Editing a Minibinder Against a LytR/AlgR Family Response Regulator

A phenylalanine stands on one strand of the target, an aromatic ring on a surface that also carries many charged side chains. The target is a LytR/AlgR family response regulator transcription factor from Spirosoma sp. KNUC1025, possibly a single domain of it.

Target sequence: MVTPSQDDLPDHVPGYRLIHDAQRIVRLEGKGNYTLVYLLDHARPILVSYTLKRFEAHLPTYIRIHRSALINPAYVSQVSRATPRLMFVKLTTGESMPVSRHRMQVTSIRLNRKKPVRFFYHFSSLPTF

Starting binder, a three-helix design of 63 residues: MKEKARRALKWLAGKTPEAMRLFLKYMRVLMREYKESGDPDPEDIEFMGDMIRLMEERLREAQ

Structure prediction before any mutation:
Amino acid sequence: MVTPSQDDLPDHVPGYRLIHDAQRIVRLEGKGNYTLVYLLDHARPILVSYTLKRFEAHLPTYIRIHRSALINPAYVSQVSRATPRLMFVKLTTGESMPVSRHRMQVTSIRLNRKKPVRFFYHFSSLPTF
Amino acid sequence: MKEKARRALKWLAGKTPEAMRLFLKYMRVLMREYKESGDPDPEDIEFMGDMIRLMEERLREAQ
């Protein structure tokens, strides 16, 4: 475990404060008992002593796409299915993240309902019906 | 499969070394989890491997 007081990560911000600023959170990354919180316009994430599972419980509109990744759907720019078993989400930050296989159906449903105008299969290689 | 992977990377991969490294980080984990699932498809594994190799090459060229 990397210590939370490394010189490059200035603050331990209690998890409840970040929940009130959720609109600025782009994504969260689990690190055991800690979570890295990636904020809009911040070069470095904030390390918080709060599990990803607890963040997920307090951020019900956020989507758990991977065991270690919780994303803010407001920053999803693209959803792609490269094959029937491979799904990717692209964030407005330019980052692309794969969706774990067992989370694909739930992720697809939640993104389709939340952002139907942004659900263009930008490359559906062929029908995957 | 190599051409399909190249097309996928055209839309999915970031252009900065940082975005490329993030892609590789999560793609490697996803590939491992997929291989360990109960129903891995060899073509999907090859496709994921092609994406990883192409992105590794792109990252080396960007360094």

All structures and effects on binding were computed from a model's assessment of the interface, and none was measured. Each variant was built on and compared with the parent sequence, the best design up to that point. Residues belong to the binder unless identified as the target's.

Variant 1. Ala8Val + Met48Leu altered helices 1 and 3. Neither original residue had assignable contacts, because the starting design could not be placed reliably on the target. The pair was predicted to weaken binding. Placement remained uncertain, leaving no structural explanation.

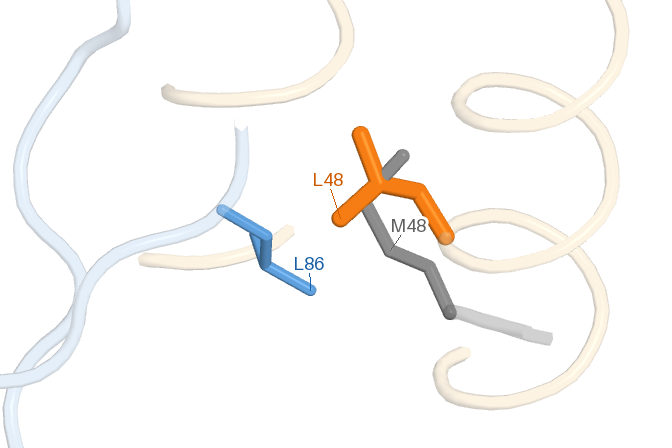
Met48Leu is shown with target Leu86, with the old side chain in gray, the new one in orange and the target in blue. Dashes in these pictures mark polar contacts in a single prediction; the description keeps to bonds found in a majority of the models.

Variant 2. Lys4Met + Gly14Ser removed a charge from helix 1 and gave a loop glycine a small polar side chain, at positions with no established partners. The result was computed to be unfavorable. The binder still had no dependable position from which to infer a cause.

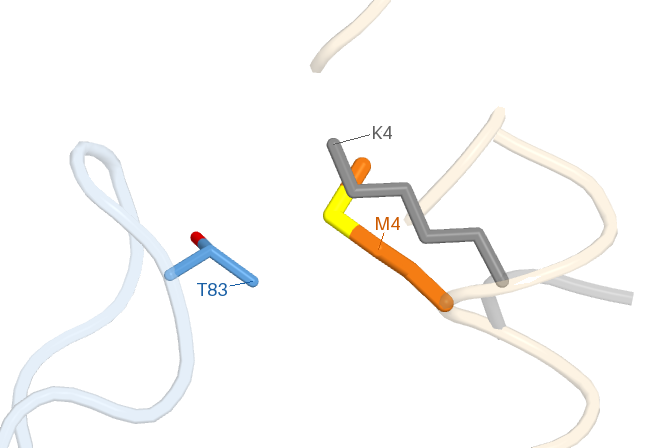
Lys4Met appears with target Thr83, with the old binder superimposed on the new pose.

Variant 3. Tyr26Asp + Glu33Trp traded a ring for an acid, and an acid for a ring, along helix 2, whose contacts were unknown. These edits were predicted to be deleterious. No trustworthy interface emerged, and the starting design remained the parent sequence.

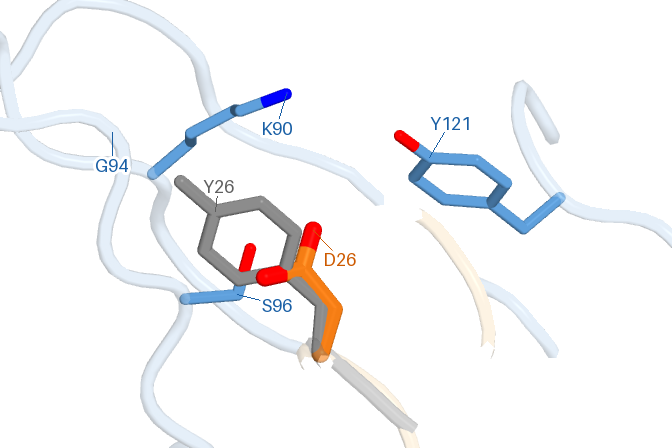
Tyr26Asp is drawn with target Lys90, Gly94, Ser96 and Tyr121, with the old binder overlaid on the new pose.

Variant 4. Tyr34His + Asp41Glu changed helix 2 and the following loop, again at residues without known partners. Binding was predicted to strengthen greatly, and both edits were carried forward. The binder now had a defined position, with His34 against target Arg85 and Arg101, and Glu41 against target Arg85. The smaller ring may have fitted better beside the arginines, and the longer acid may have reached closer to their positive charge, but the two effects were not separated.

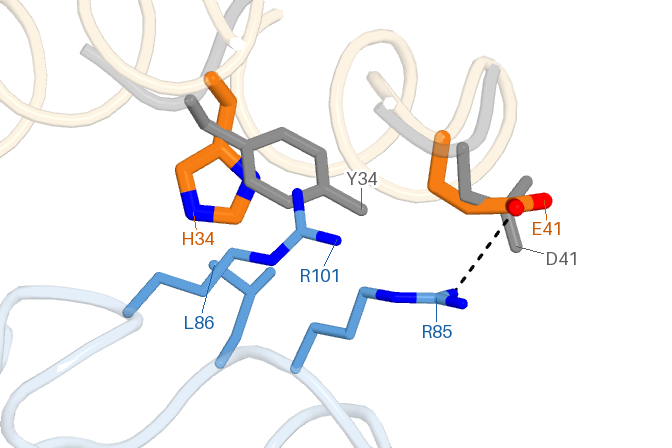
Tyr34His + Asp41Glu is shown with target Arg85, Leu86 and Arg101.

Variant 5. Trp11Glu replaced a helix 1 tryptophan that lay against target Arg118 and Phe120 and made a backbone hydrogen bond to target Lys90. The edit was predicted to be beneficial and joined the parent sequence. Glu11 retained only the contact with target Phe120, so the contacts alone did not explain the gain. An acid plausibly suited this positively charged neighborhood better than a bulky indole.

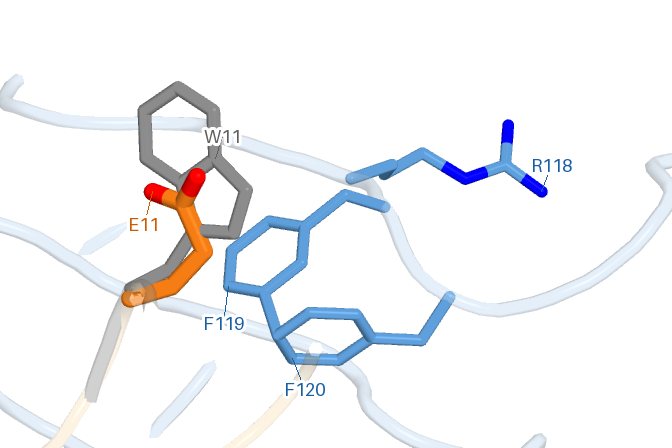
Trp11Glu appears with target Arg118, Phe119 and Phe120.

Variant 6. Leu12Met changed a helix 1 leucine that touched target Phe88 and Phe120 and formed a backbone hydrogen bond with target Ser96. It was predicted to weaken binding. Met12 kept the bond and the contact with target Phe88, but met target Ser80 in place of Phe120. A flexible, unbranched chain may have filled the space beside the aromatic rings less snugly.

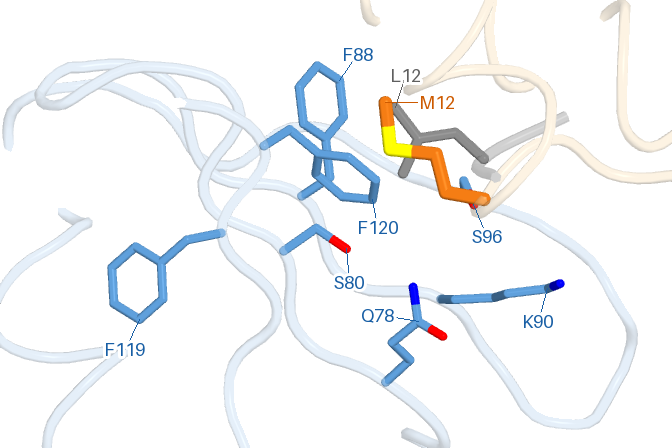
Leu12Met is drawn among target Gln78, Ser80, Phe88, Lys90, Ser96, Phe119 and Phe120.

Variant 7. Leu22Met + Leu30Phe replaced two leucines of helix 2, the first resting on target Arg27, Glu95 and Met97, the second on target Pro98 and Ser100. The combination was computed to be highly unfavorable. Met22 lost target Arg27, while Phe30 added target Leu86 and Val99. Between them, Tyr26 left target His66 and Ser68 to hydrogen-bond with target Arg27 and Glu29. The bulkier Phe30 may have displaced the tyrosine, although Met22 could also have contributed.

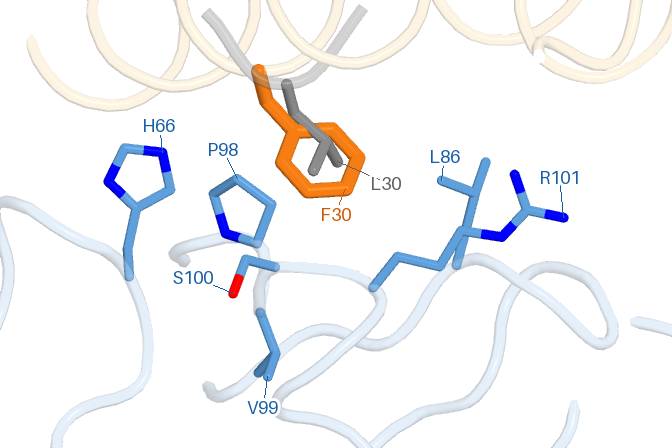
Leu30Phe is shown with target His66, Leu86, Pro98, Val99, Ser100 and Arg101.

Variant 8. Lys25Gln + His34Tyr, both in helix 2, replaced a lysine salt-bridged to target Glu29 and the histidine beside target Arg85 and Arg101. This was predicted to be severely damaging, and the binder could no longer be placed reliably. Every earlier design with Tyr34 had shared that problem, suggesting a poor fit for the larger ring, though removing the lysine's charge may also have mattered.

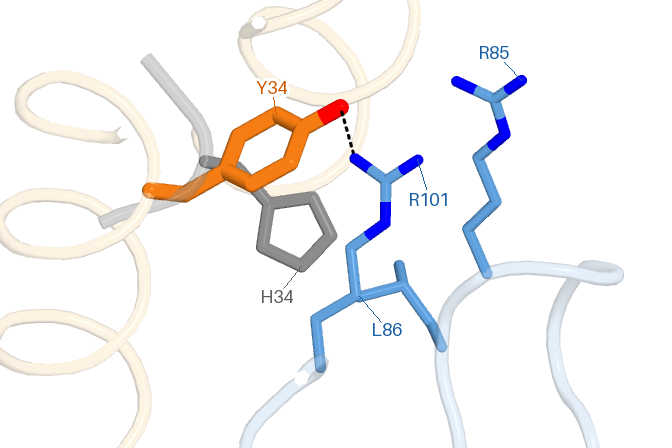
His34Tyr appears with target Arg85, Leu86 and Arg101.

Variant 9. Glu33Asp + Met51Lys shortened a helix 2 acid that formed a salt bridge with target Arg67 and replaced a helix 3 methionine lying on target Phe88. Predicted binding weakened sharply, and no credible arrangement of the complex remained. Burying a lysine's charge in nonpolar surroundings is usually costly, and aspartate has less reach than glutamate, so either edit could have been responsible.

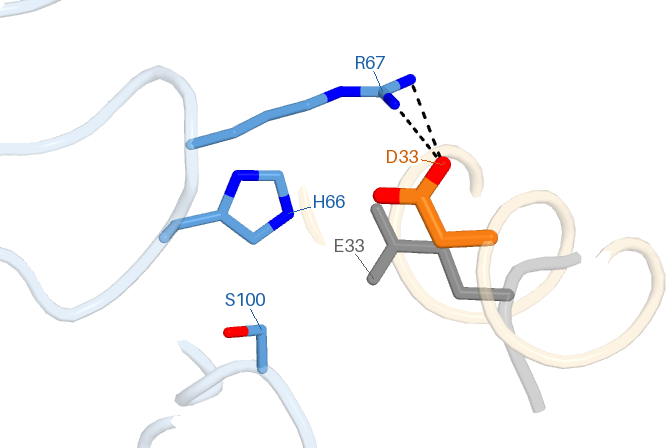
Glu33Asp is drawn with target His66, Arg67 and Ser100.

Variant 10. Ala8Val + Phe47Leu enlarged a helix 1 residue touching target Phe120 and shrank a helix 3 residue touching target Ala82, Thr83 and Leu86. The pair was predicted to be advantageous, and both edits were kept. Val8 reached target Ala82 as well as Phe120, while Leu47 only grazed the ring's former partners. Lys4 gained hydrogen bonds to the backbone of target Ala82 and Phe120 and settled against the latter, which Leu12 no longer touched. Moving bulk from helix 3 to helix 1 may have seated the binder better.

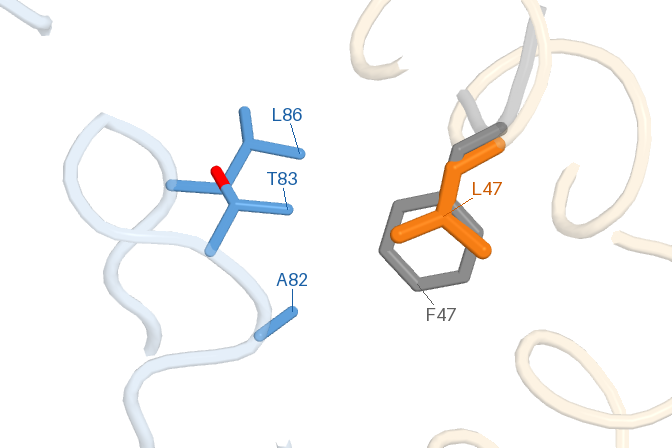
Phe47Leu is shown with target Ala82, Thr83 and Leu86.

Variant 11. Leu12Ser put a small polar residue where leucine now lay against target Phe88 and Ser96. The edit was predicted to be strongly deleterious. Ser12 preserved only the backbone hydrogen bond to target Ser96, and both Lys4 and Val8 lost target Phe120. Val8 gained target Phe88 and Asp39 formed a salt bridge with target Arg101, without making up the difference. Taken with the methionine result, this suggested that position 12 needed both the nonpolar bulk and the shape of leucine.

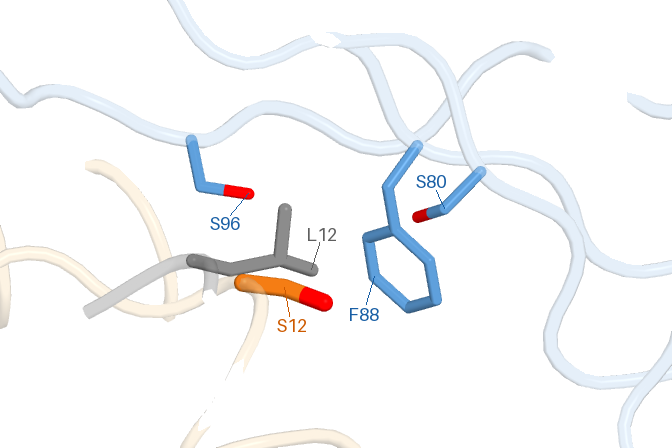
Leu12Ser appears with target Ser80, Phe88 and Ser96.

Variant 12. Arg7Tyr + His34Ile replaced a helix 1 arginine that brushed target Phe120 and the histidine against target Arg85 and Arg101. Together they were computed to be unfavorable. Tyr7 made fuller contact with target Phe120, but Ile34 kept only target Arg101. Lys4 also lost its hydrogen bond to target Phe120, and Leu12 its packing against target Ser96. The added aromatic contact apparently did not repay these losses.

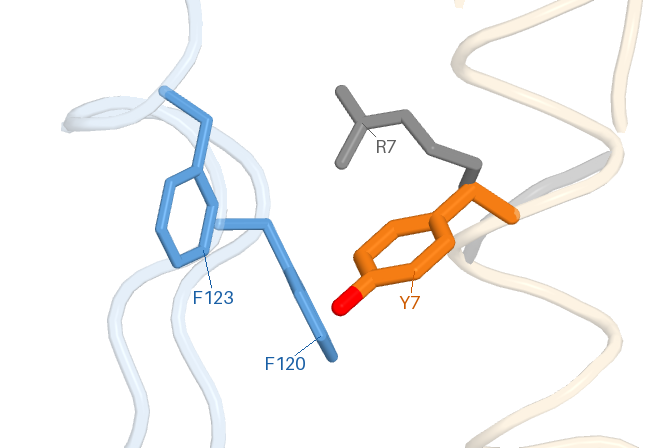
Arg7Tyr is drawn with target Phe120 and Phe123.

Variant 13. Ser37Glu + Asp44Lys changed a loop serine at the edge of target Arg101 and a helix 3 aspartate that hydrogen-bonded to target Thr83 and lay against it and target Leu86. The edits were predicted to weaken binding. Glu37 scarcely reached target His102, and Lys44 exchanged target Thr83 for Arg85. His34 lost target Arg85, and Asp39 lost its backbone hydrogen bond to target Arg101. The missing bonds and a positive charge beside an arginine were plausible causes.

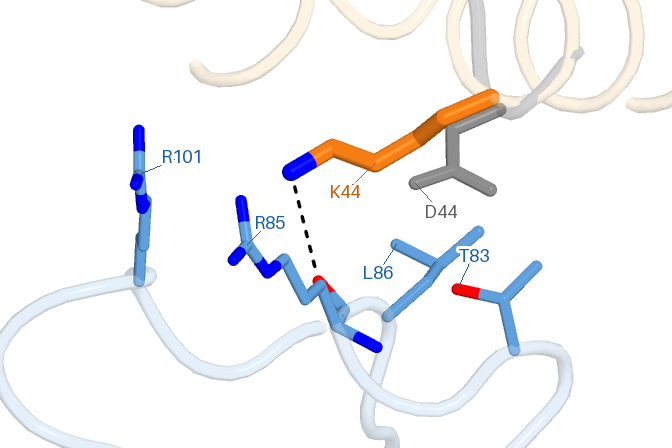
Asp44Lys is shown with target Thr83, Arg85, Leu86 and Arg101.

Variant 14. Glu33Leu removed a helix 2 acid that, in this parent sequence, only skimmed target His66 and Ser100. It was predicted to be very damaging. Leu33 found no stable partner and the binder shifted, losing the Lys4 hydrogen bond to target Phe120, the Leu12 packing against target Ser96 and the His34 contact with target Arg85. The glutamate's light contacts did not explain so large an effect, though attraction to target Arg67, its earlier partner, may have helped orient the helix.

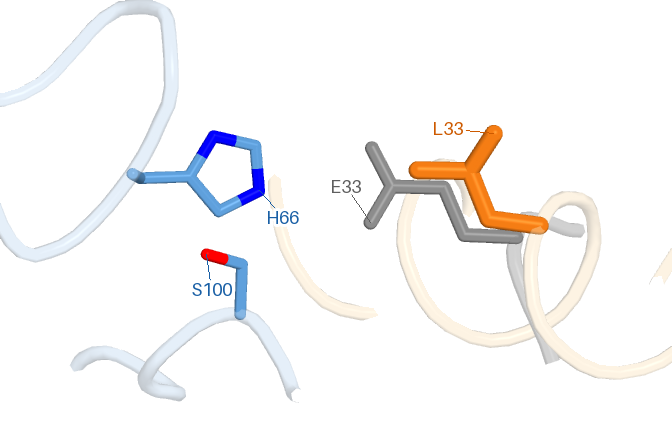
Glu33Leu appears with target His66 and Ser100.

Variant 15. Asp39Gln removed the charge from a loop residue joined to target Arg101 by a backbone hydrogen bond. The edit was predicted to be about neutral and was not retained. Gln39 made only glancing contact with that arginine, and His34 lost target Arg85. These two interactions therefore seemed to contribute little when the rest of the interface held.

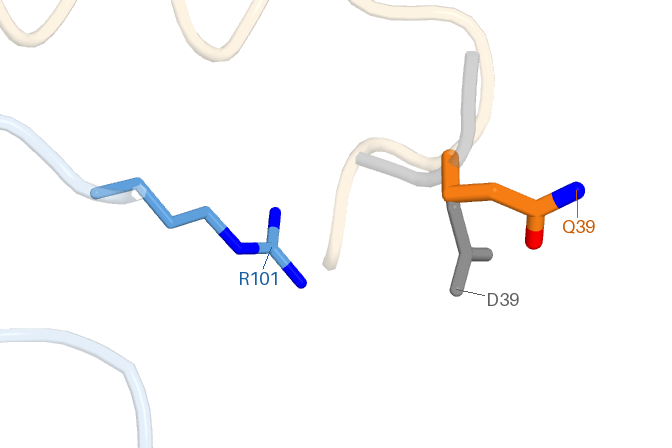
Asp39Gln is drawn with target Arg101.

Variant 16. Gly14His + Lys25Leu replaced a loop glycine that grazed target Gly94 and the lysine that paired with target Glu29 while lying near the like charge of target Lys31. The outcome was computed to be unfavorable. His14 brushed target Gly94 and Ser96, Leu25 hardly met target Glu29, and Phe23 lost target Ser96. Losing the salt bridge may have outweighed any relief from repulsion, or the loop may have needed glycine's flexibility.

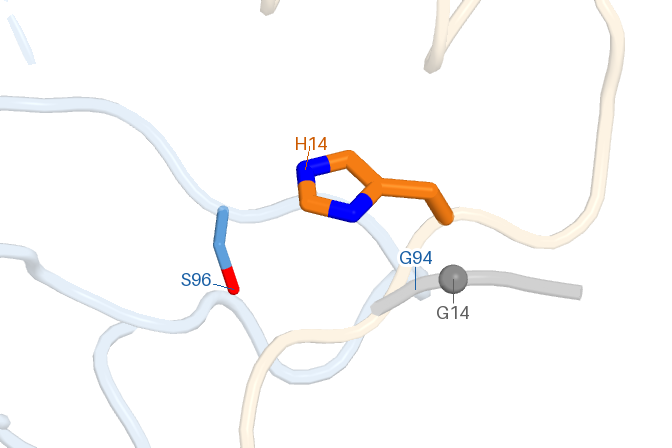
Gly14His is shown with target Gly94 and Ser96.

Variant 17. Tyr26Ile + Leu47Phe removed a helix 2 tyrosine that covered target His66, Ala69, Met97 and Pro98 and hydrogen-bonded to the backbone of target Ser68. It also restored the ring where leucine lightly touched target Ala82, Thr83 and Leu86. Binding was predicted to weaken greatly. Ile26 kept only target Met97 and Pro98, and although Phe47 regained its packing, Lys4 and Val8 lost target Phe120. Isoleucine lacked tyrosine's reach and hydroxyl, and Phe47 may have pushed helix 1 away.

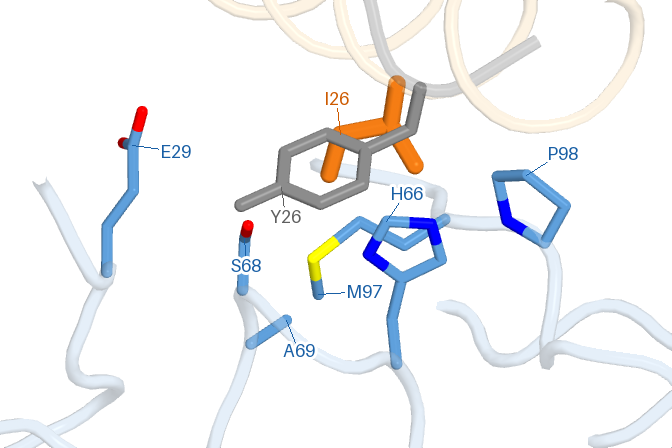
Tyr26Ile appears with target Glu29, His66, Ser68, Ala69, Met97 and Pro98.

Variant 18. Glu11Gln + Phe23Ser neutralized a glutamate that by now formed a salt bridge with target Arg118, besides touching target Phe120 and making a backbone hydrogen bond to target Lys90. It also removed a helix 2 ring lying on target Phe88 and Ser96. The pair was predicted to be highly deleterious. Gln11 lost only the salt bridge, while Ser23 traded the ring's packing for a hydrogen bond to the backbone of target Ser96. That bond probably could not replace both a charge pair and an aromatic contact.

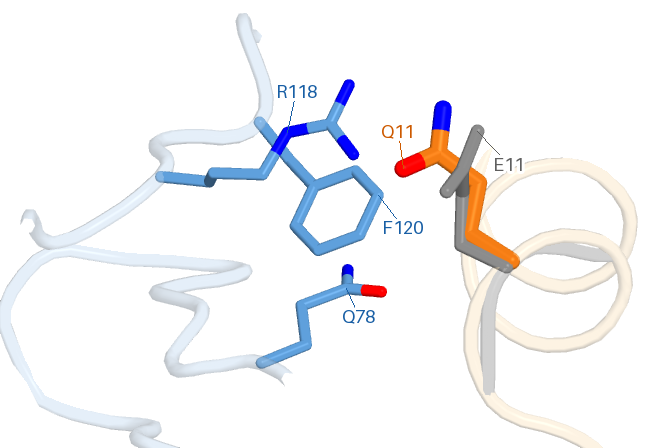
Glu11Gln is drawn with target Gln78, Arg118 and Phe120.

The best design overall was variant 10, carrying Ala8Val + Trp11Glu + Tyr34His + Asp41Glu + Phe47Leu. Its interface was modelled with confidence, and it was predicted to bind far more strongly than the starting design.

Final sequence: MKEKARRVLKELAGKTPEAMRLFLKYMRVLMREHKESGDPEPEDIELMGDMIRLMEERLREAQ

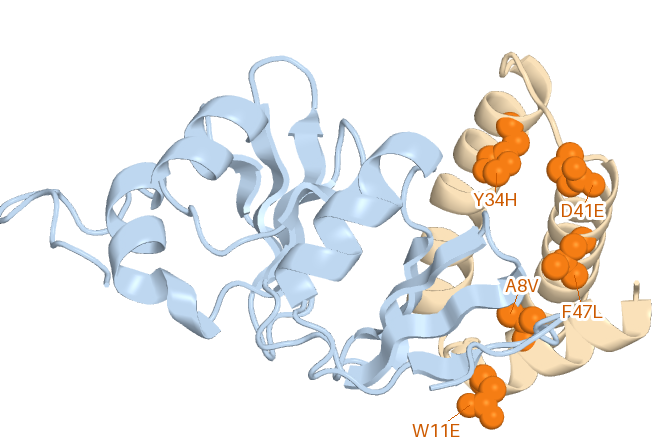
The whole final complex is shown with the target in pale blue, the binder in pale orange and the side chains that differ from the start as orange spheres.

The predictions favored a binder that covered target Phe88 with nonpolar side chains: Leu12, Phe23, Met27 and Met51. The evidence was clearest at position 12, where leucine outperformed both methionine and serine as single edits. Beside this core, Tyr26 spanned target His66 and Pro98, flanked by leucines at 22 and 30. Valine at 8 combined with leucine at 47 appeared to let Lys4 reach the target backbone.

Around the rim, the predictions favored complementary polar residues: Glu11 near target Arg118, Lys25 opposite target Glu29, Asp44 at target Thr83, His34 together with Glu41 at target Arg85, and glutamate at 33 despite its sparse contacts. They disfavored leucine at 33 and, on the less certain evidence of paired edits, large rings at 30, 34 and 47 and lysine at 44 or 51. Added contacts were not enough to improve computed binding when they came at the expense of the packing around target Phe88, Pro98 and His66.